A tryptophan on a beta strand, near a helix ending in a lysine and two arginines, marks this site on the molybdopterin synthase catalytic subunit from Actinomycetota.

Target sequence: MTEVLRATVSDQPLSVEEHAKLVENAAAGAVVTFSGVVRDHDHGRSVRELEYVGHPSAGDVVAEVVSDVLAKFTGVRAVAVSHRVGELAIGDVALAVAVSAEHRAEAFAMCSELVDEVKRRLPVWKRQVFADGTDEWVNCP

Starting nanobody: QVQLVESGGGLVQAGGSLRLSCAASGSDFSDGKTGWYRQAPGKQRELVAAIAYRGLLYYADSVKGRFTLSRDNAKNTVYLQMNSLKPEDTAVYYCNVWEGDDYWGQGTQVTVSS

The two are predicted to dock like this:
Amino acid sequence: MTEVLRATVSDQPLSVEEHAKLVENAAAGAVVTFSGVVRDHDHGRSVRELEYVGHPSAGDVVAEVVSDVLAKFTGVRAVAVSHRVGELAIGDVALAVAVSAEHRAEAFAMCSELVDEVKRRLPVWKRQVFADGTDEWVNCP
Amino acid sequence: QVQLVESGGGLVQAGGSLRLSCAASGSDFSDGKTGWYRQAPGKQRELVAAIAYRGLLYYADSVKGRFTLSRDNAKNTVYLQMNSLKPEDTAVYYCNVWEGDDYWGQGTQVTVSS
């Protein structure tokens, strides 16, 4: 049976390494991780900082996304997913995903689909503050 | 190519109402993430109201209870009903949709006089 060790939204710093440890499993031959990190630029403009705001149900949506994606895969042993909200600096982790599976094909495929579905479904929005002091709000990709 | 056209802005007295419309072409965004943003002179653009995947609604605290966002998928149009308007609501209102990237309309001016 697949274990969901974490499926949450957090206002605390995220560690991809922590997520990788959470999904350790004796039956898993592969672990795949994804780290969505705040870049120093967006659409050619220098970014100074950003903020994510989330709908109060965002944590429930992450859990639902994980459940729906898991139903499409076999051989996955453990999963951990967190999205950060609040103020982030350049280099901070906004999205951490870890998947352990019996074989690498399942681990890669599930991780990729989880990232895509989280970005599509999660009710969060971000505000980017640029080096020139201007900012803008955007939908979360 | 996705194009968004806002309409419904104008001058209104405090306490009044306006209904903004945003019609999209070049894409069907019936389940897409969309919303309304506003920018007052000298201020940052802020999120006002949004529909996330499968119709989940978000409202900024400053507009809760006064503004209602709705979507008519048959017309590929989103609406922002603005009631009990205040001078602080004066801004250019922008419609947005995410489809692989953010797409913005040209904006419609809302001016609330006291």

All structures and binding outcomes here are computed by a predictive model, not measured. Numbering is sequential along each chain, without an antibody scheme.

At the start, the binder's Lys33, Leu47, Ala50, Ala52 and Tyr58 surround that tryptophan, the target's Trp125. Every change is made in the binder, and each mutant is compared with the parent sequence, the best design so far.

## Mutant 1

Thr34 in CDR1 has no steady target contact. What does changing threonine 34 to valine do?

Prediction: Computed binding stays about level, and the change is not kept. Val34 only grazes the target's Asn139.

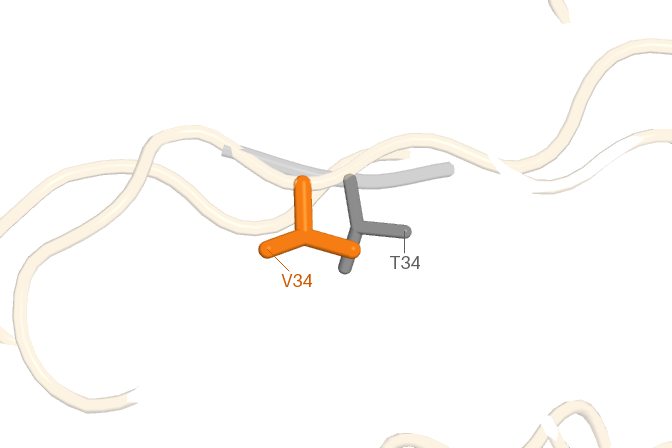
Threonine 34 to valine, with the old side chain gray and the new orange; target residues, blue in close-ups, are too distant to appear here. The close-ups each come from a single predicted structure, whose polar contacts are dashed; the text counts only contacts that most of the models share.

## Mutant 2

The binder's Tyr53 rests against target Arg120 and Arg121, and its Asp102 hydrogen-bonds to the backbone of target Asn139. What if we change tyrosine 53 to isoleucine and aspartate 102 to methionine?

Prediction: The mutant is predicted to bind worse. No reliable pose emerges, but both changes remove polar groups beside polar partners, so either could be responsible.

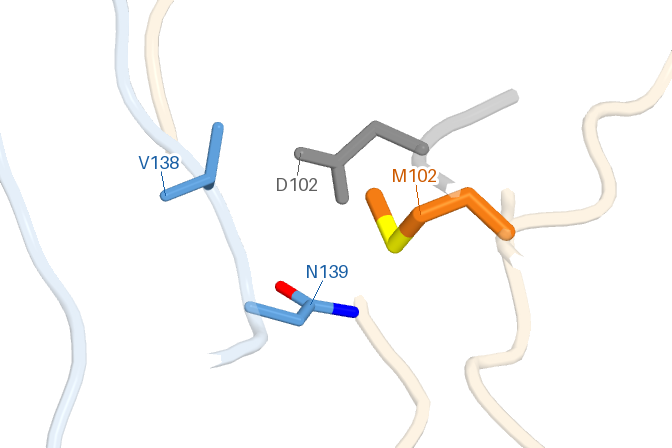
Aspartate 102 to methionine, beside target Val138 and Asn139.

## Mutant 3

Lys33 in CDR1 hydrogen-bonds to the target's Val124 backbone and touches its Trp125 and Asn139. Trp98 in CDR3 also meets Asn139. How do lysine 33 to leucine and tryptophan 98 to serine fare?

Prediction: The predicted effect is strongly negative, and the binder cannot be placed with confidence. Leucine cannot make lysine's hydrogen bond, a plausible cost, though neither change is isolated.

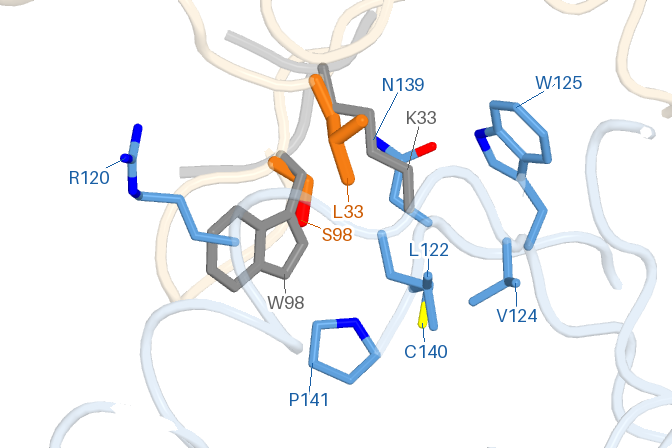
Lysine 33 to leucine and tryptophan 98 to serine, near target Val124, Trp125 and Asn139.

## Mutant 4

In CDR2, Leu56 lies against target Pro123 and Tyr58 against target Trp125. What follows from leucine 56 to arginine and tyrosine 58 to glutamate?

Prediction: Computed binding goes down sharply. The pose is uncertain, but charged side chains probably make poor covers for these largely nonpolar rings.

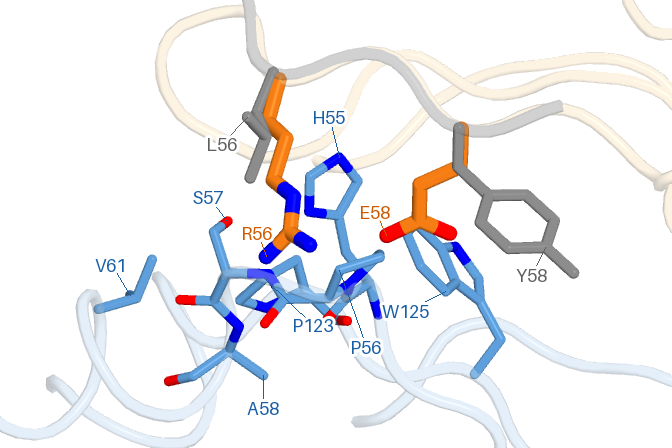
Leucine 56 to arginine and tyrosine 58 to glutamate, laid onto the parent's pose near target His55, Pro123 and Trp125.

## Mutant 5

The binder's Lys33 and Tyr58 both touch target Trp125. What about lysine 33 to serine with tyrosine 58 to phenylalanine?

Prediction: The pair is predicted to impair binding. Phe58 still meets Trp125, but Ser33 bonds to target Asn139, and binder Asn96 loses its bond to that residue. Serine is probably too short to reach the target backbone as lysine does.

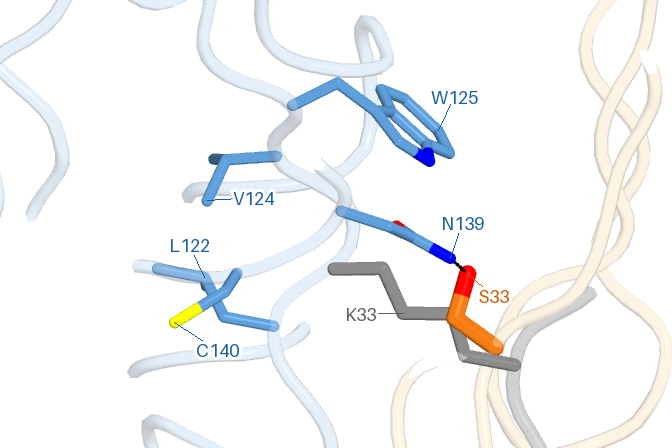
Lysine 33 to serine, near target Val124, Trp125 and Asn139.

## Mutant 6

Binder Leu56 touches target Pro123, while binder Asp102 bonds to the target's Asn139 backbone. How do leucine 56 to tyrosine and aspartate 102 to asparagine compare?

Prediction: The predicted effect is neutral, so the parent sequence stays. Asn102 preserves the bond, and Tyr56 also reaches target His55, Ser57 and Val61. Broader contact need not bring a gain.

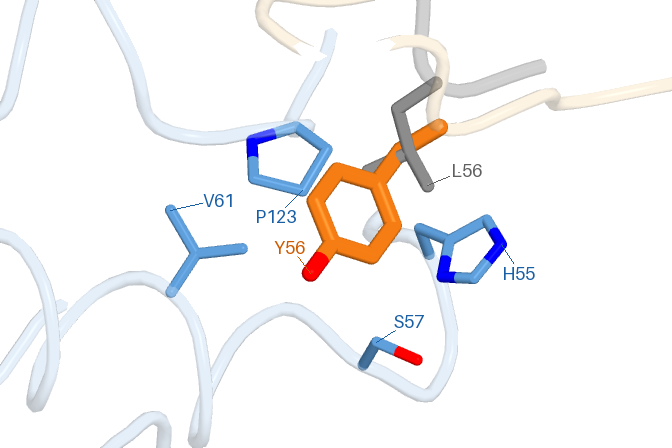
Leucine 56 to tyrosine, among target His55, Ser57, Val61 and Pro123.

## Mutant 7

The binder's Trp98 leans on target Asn139. Does changing tryptophan 98 to isoleucine matter?

Prediction: Computed binding hardly moves, and the change is set aside. Ile98 still touches Asn139, suggesting that the large ring is dispensable.

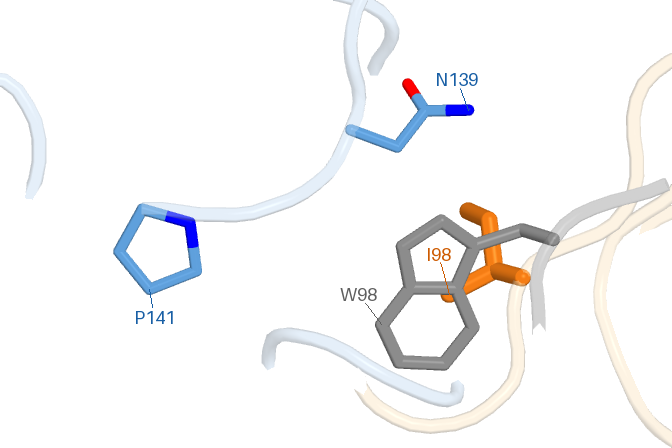
Tryptophan 98 to isoleucine, beside target Asn139 and Pro141.

## Mutant 8

Asn96 and Asp102 in CDR3 both hydrogen-bond to target Asn139. What happens with asparagine 96 to histidine and aspartate 102 to leucine?

Prediction: Together they are predicted to diminish binding. Disrupted hydrogen bonds may be the cause, but there is no dependable pose to check.

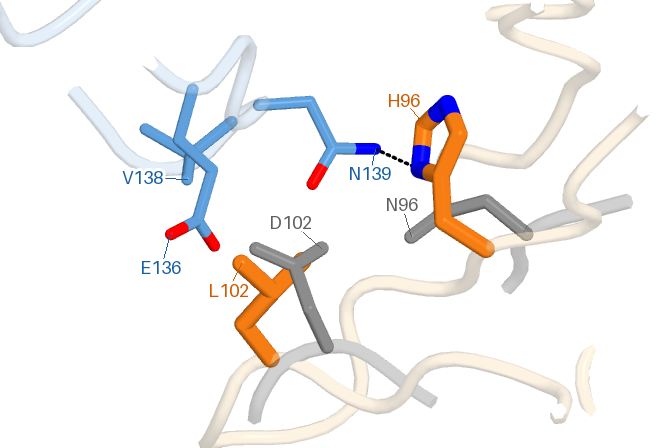
Asparagine 96 to histidine and aspartate 102 to leucine, near target Glu136, Val138 and Asn139.

## Mutant 9

Tyr53 in CDR2 lies against target Arg120 and Arg121. What is the effect of tyrosine 53 to arginine?

Prediction: This mutant is predicted to bind far worse and finds no settled pose. Repulsion from the target's arginines is the likely reason.

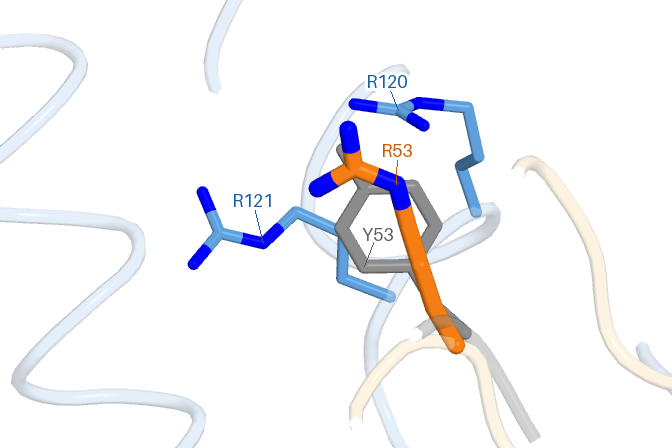
Tyrosine 53 to arginine, beside target Arg120 and Arg121.

## Mutant 10

Binder Tyr58 covers target Trp125, and binder Asp102 bonds to the target's Asn139 backbone. What if they trade, tyrosine 58 to aspartate and aspartate 102 to tyrosine?

Prediction: Computed binding goes down steeply, leaving the pose unresolved. As in mutant 4, an acid beside Trp125 may be costly, although the other change could contribute.

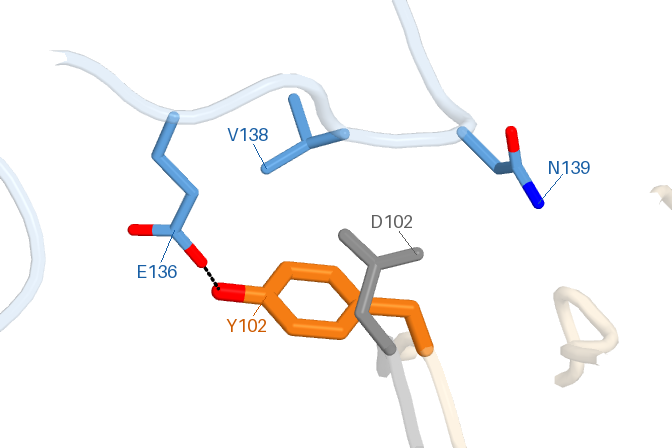
Aspartate 102 to tyrosine, near target Glu136, Val138 and Asn139.

## Mutant 11

The binder's Tyr53 still sits against target Arg120 and Arg121. How does tyrosine 53 to glutamate fare?

Prediction: The change is predicted to improve binding, and this becomes the parent sequence. Glu53 forms a salt bridge with Arg121, apparently outweighing the like charge of nearby target Glu64. Binder Lys33 gains a bond to the target's Lys119 backbone, while binder Trp98 and Asp102 lose their contacts with target Asn139.

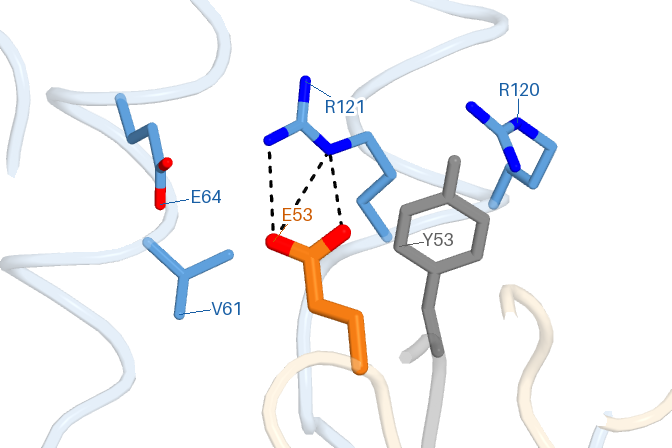
Tyrosine 53 to glutamate, near target Glu64, Arg120 and Arg121.

## Mutant 12

Gly32 in CDR1 has no steady partner, and Tyr58 in CDR2 now touches target Val53 and Trp125. What do glycine 32 to alanine and tyrosine 58 to methionine do?

Prediction: Computed binding goes up, and both changes carry forward. Ala32 makes no lasting contact, while Met58 keeps tyrosine's partners and adds target Gly54. A flexible nonpolar chain may fit this strand better, though alanine could help by stiffening its loop.

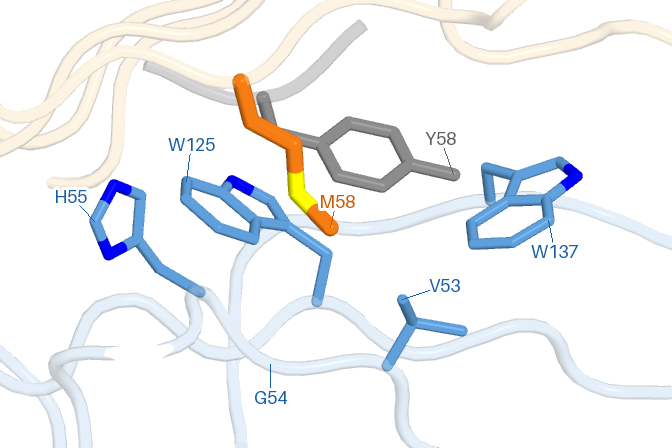
Tyrosine 58 to methionine, near target Val53, Gly54 and Trp125.

## Mutant 13

Binder Leu56 now contacts target His55, Ser57 and Pro123. What comes of changing leucine 56 to isoleucine?

Prediction: The mutant is predicted to bind about as well, and the parent sequence stands. Ile56 retains His55 and Pro123, so similar nonpolar bulk seems to serve.

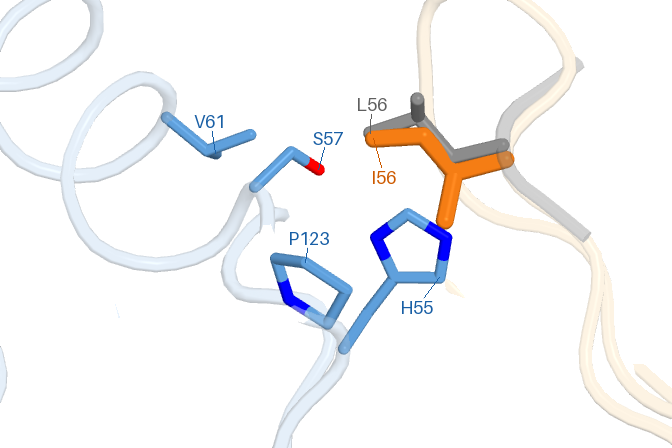
Leucine 56 to isoleucine, near target His55, Ser57 and Pro123.

## Mutant 14

Binder Thr34 still lacks a steady contact. What does threonine 34 to valine do in this parent sequence?

Prediction: The predicted effect is negative, and the change is dropped. Val34 brushes target Asn139, and binder Leu47 regains target Trp125. These contacts do not explain the loss.

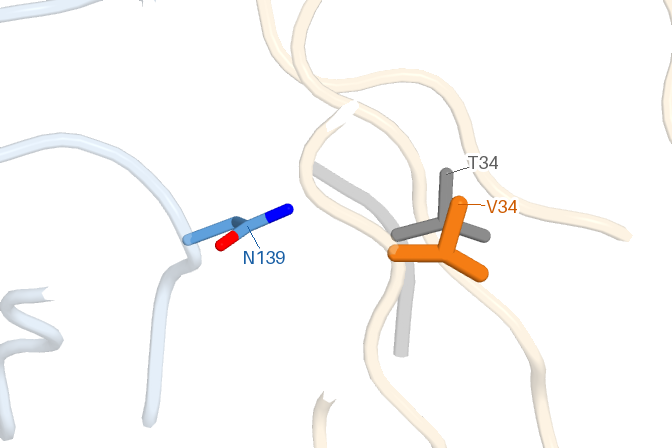
Threonine 34 to valine, near target Asn139.

## Mutant 15

Binder Trp98 now lies against target Lys119, Arg120 and Cys140, while binder Thr34 has no regular partner. How about threonine 34 to valine with tryptophan 98 to glycine?

Prediction: The pair is predicted to boost binding and enters the parent sequence. Both new residues only skim target Trp125, but the pose shifts. The binder's framework gives up contacts with target Asp135 and Trp137, and its Tyr37 and Arg45 bond to the backbones of target Lys126 and Val129. Since valine alone is unfavorable, removing the bulky ring probably permits this seating.

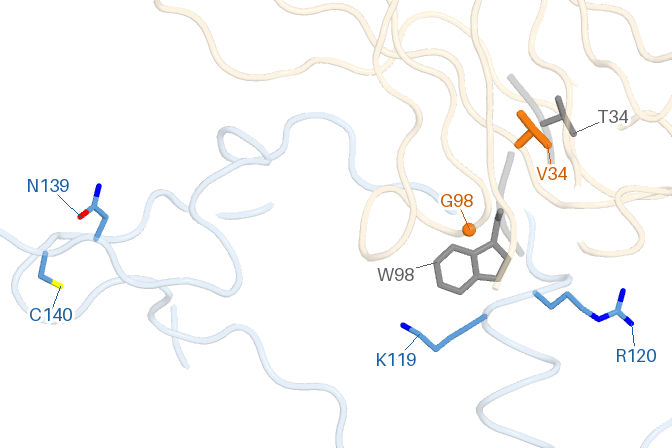
Threonine 34 to valine and tryptophan 98 to glycine, with target Lys119, Arg120, Asn139 and Cys140.

## Mutant 16

In CDR2, Arg54 forms a salt bridge with target Glu64, and Met58 touches target Val53, Gly54, His55 and Trp125. What results from arginine 54 to leucine and methionine 58 to phenylalanine?

Prediction: Computed binding goes down. Leu54 has no steady contact, and Phe58 keeps only Val53 and Trp125. The lost bridge, the reduced packing or both may be responsible.

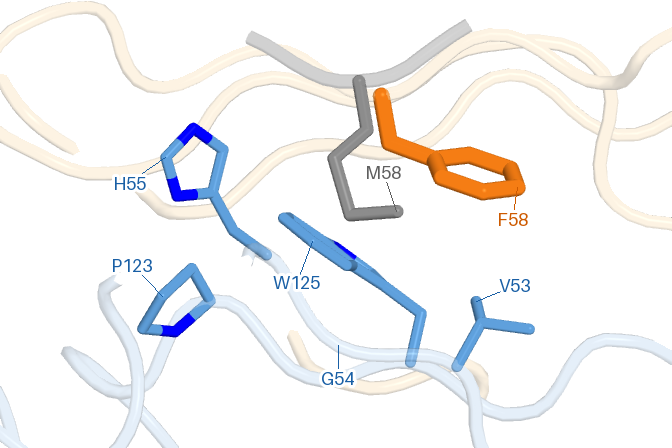
Methionine 58 to phenylalanine, near target Val53, Gly54, His55 and Trp125.

## Mutant 17

Binder Leu56 rests on target His55 and Pro123, and binder Leu57 just reaches His55. Where do leucine 56 to phenylalanine and leucine 57 to arginine lead?

Prediction: These changes are predicted to impair binding. Phe56 adds target Trp125, Arg57 finds no steady partner, and the pose moves. Binder Asp31 gains salt bridges to target Arg120 and Arg121, but binder Lys33 and Tyr37 lose their bonds to the backbones of target Lys119 and Lys126, which may matter more.

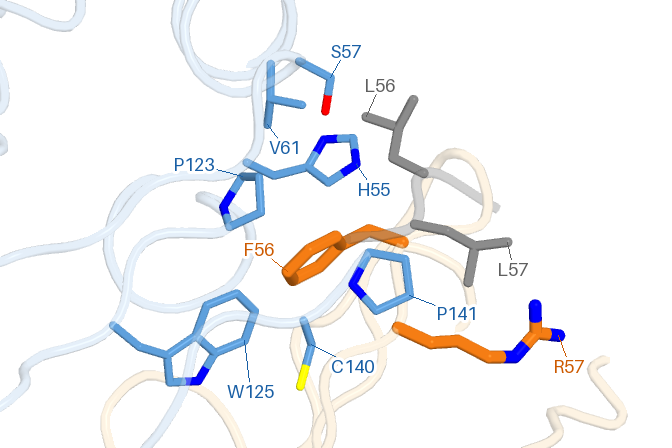
Leucine 56 to phenylalanine and leucine 57 to arginine, near target His55, Pro123 and Trp125.

## What the target wants

The best design is mutant 15, predicted to bind far better than the start, with a confidently modelled interface. It carries Ala32, Val34, Glu53, Met58 and Gly98.

Final sequence: QVQLVESGGGLVQAGGSLRLSCAASGSDFSDAKVGWYRQAPGKQRELVAAIAERGLLMYADSVKGRFTLSRDNAKNTVYLQMNSLKPEDTAVYYCNVGEGDDYWGQGTQVTVSS

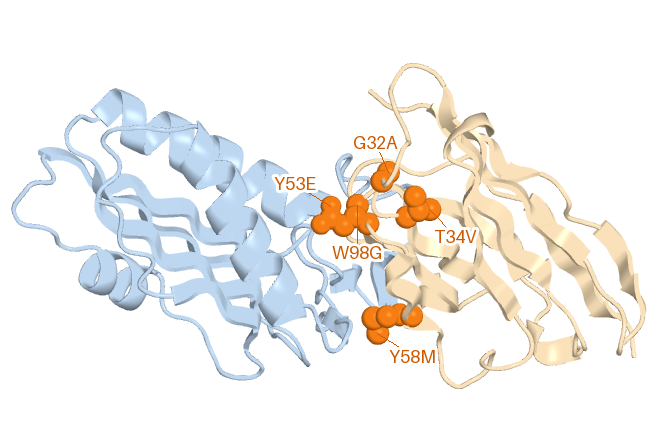
The final complex, with the target pale blue, the binder pale orange and side chains that differ from the start as orange spheres.

The predictions favor a nonpolar cover for target Trp125 and Pro123, supplied by binder Leu47, Ala50, Ala52, Leu56 and a flexible Met58. They also favor the binder's long Lys33, which bonds to the backbones of target Lys119, Leu122 and Val124.

Complementary charges surround this core: binder Glu53 pairs with target Arg121, binder Arg54 with target Glu64, and binder Glu99 and Asp101 with target Lys119. Glycine at binder position 98, alongside Val34, appears to let framework Tyr37, Arg45 and Leu47 hydrogen-bond along the target backbone between Lys126 and Val129.

The clearest thing to avoid in the binder is a positive charge at position 53. On evidence from paired changes only, the predictions also disfavor replacing Lys33 or Arg54, placing an acid at 58 and, in the starting pose, putting a bulky hydrophobic residue at 102.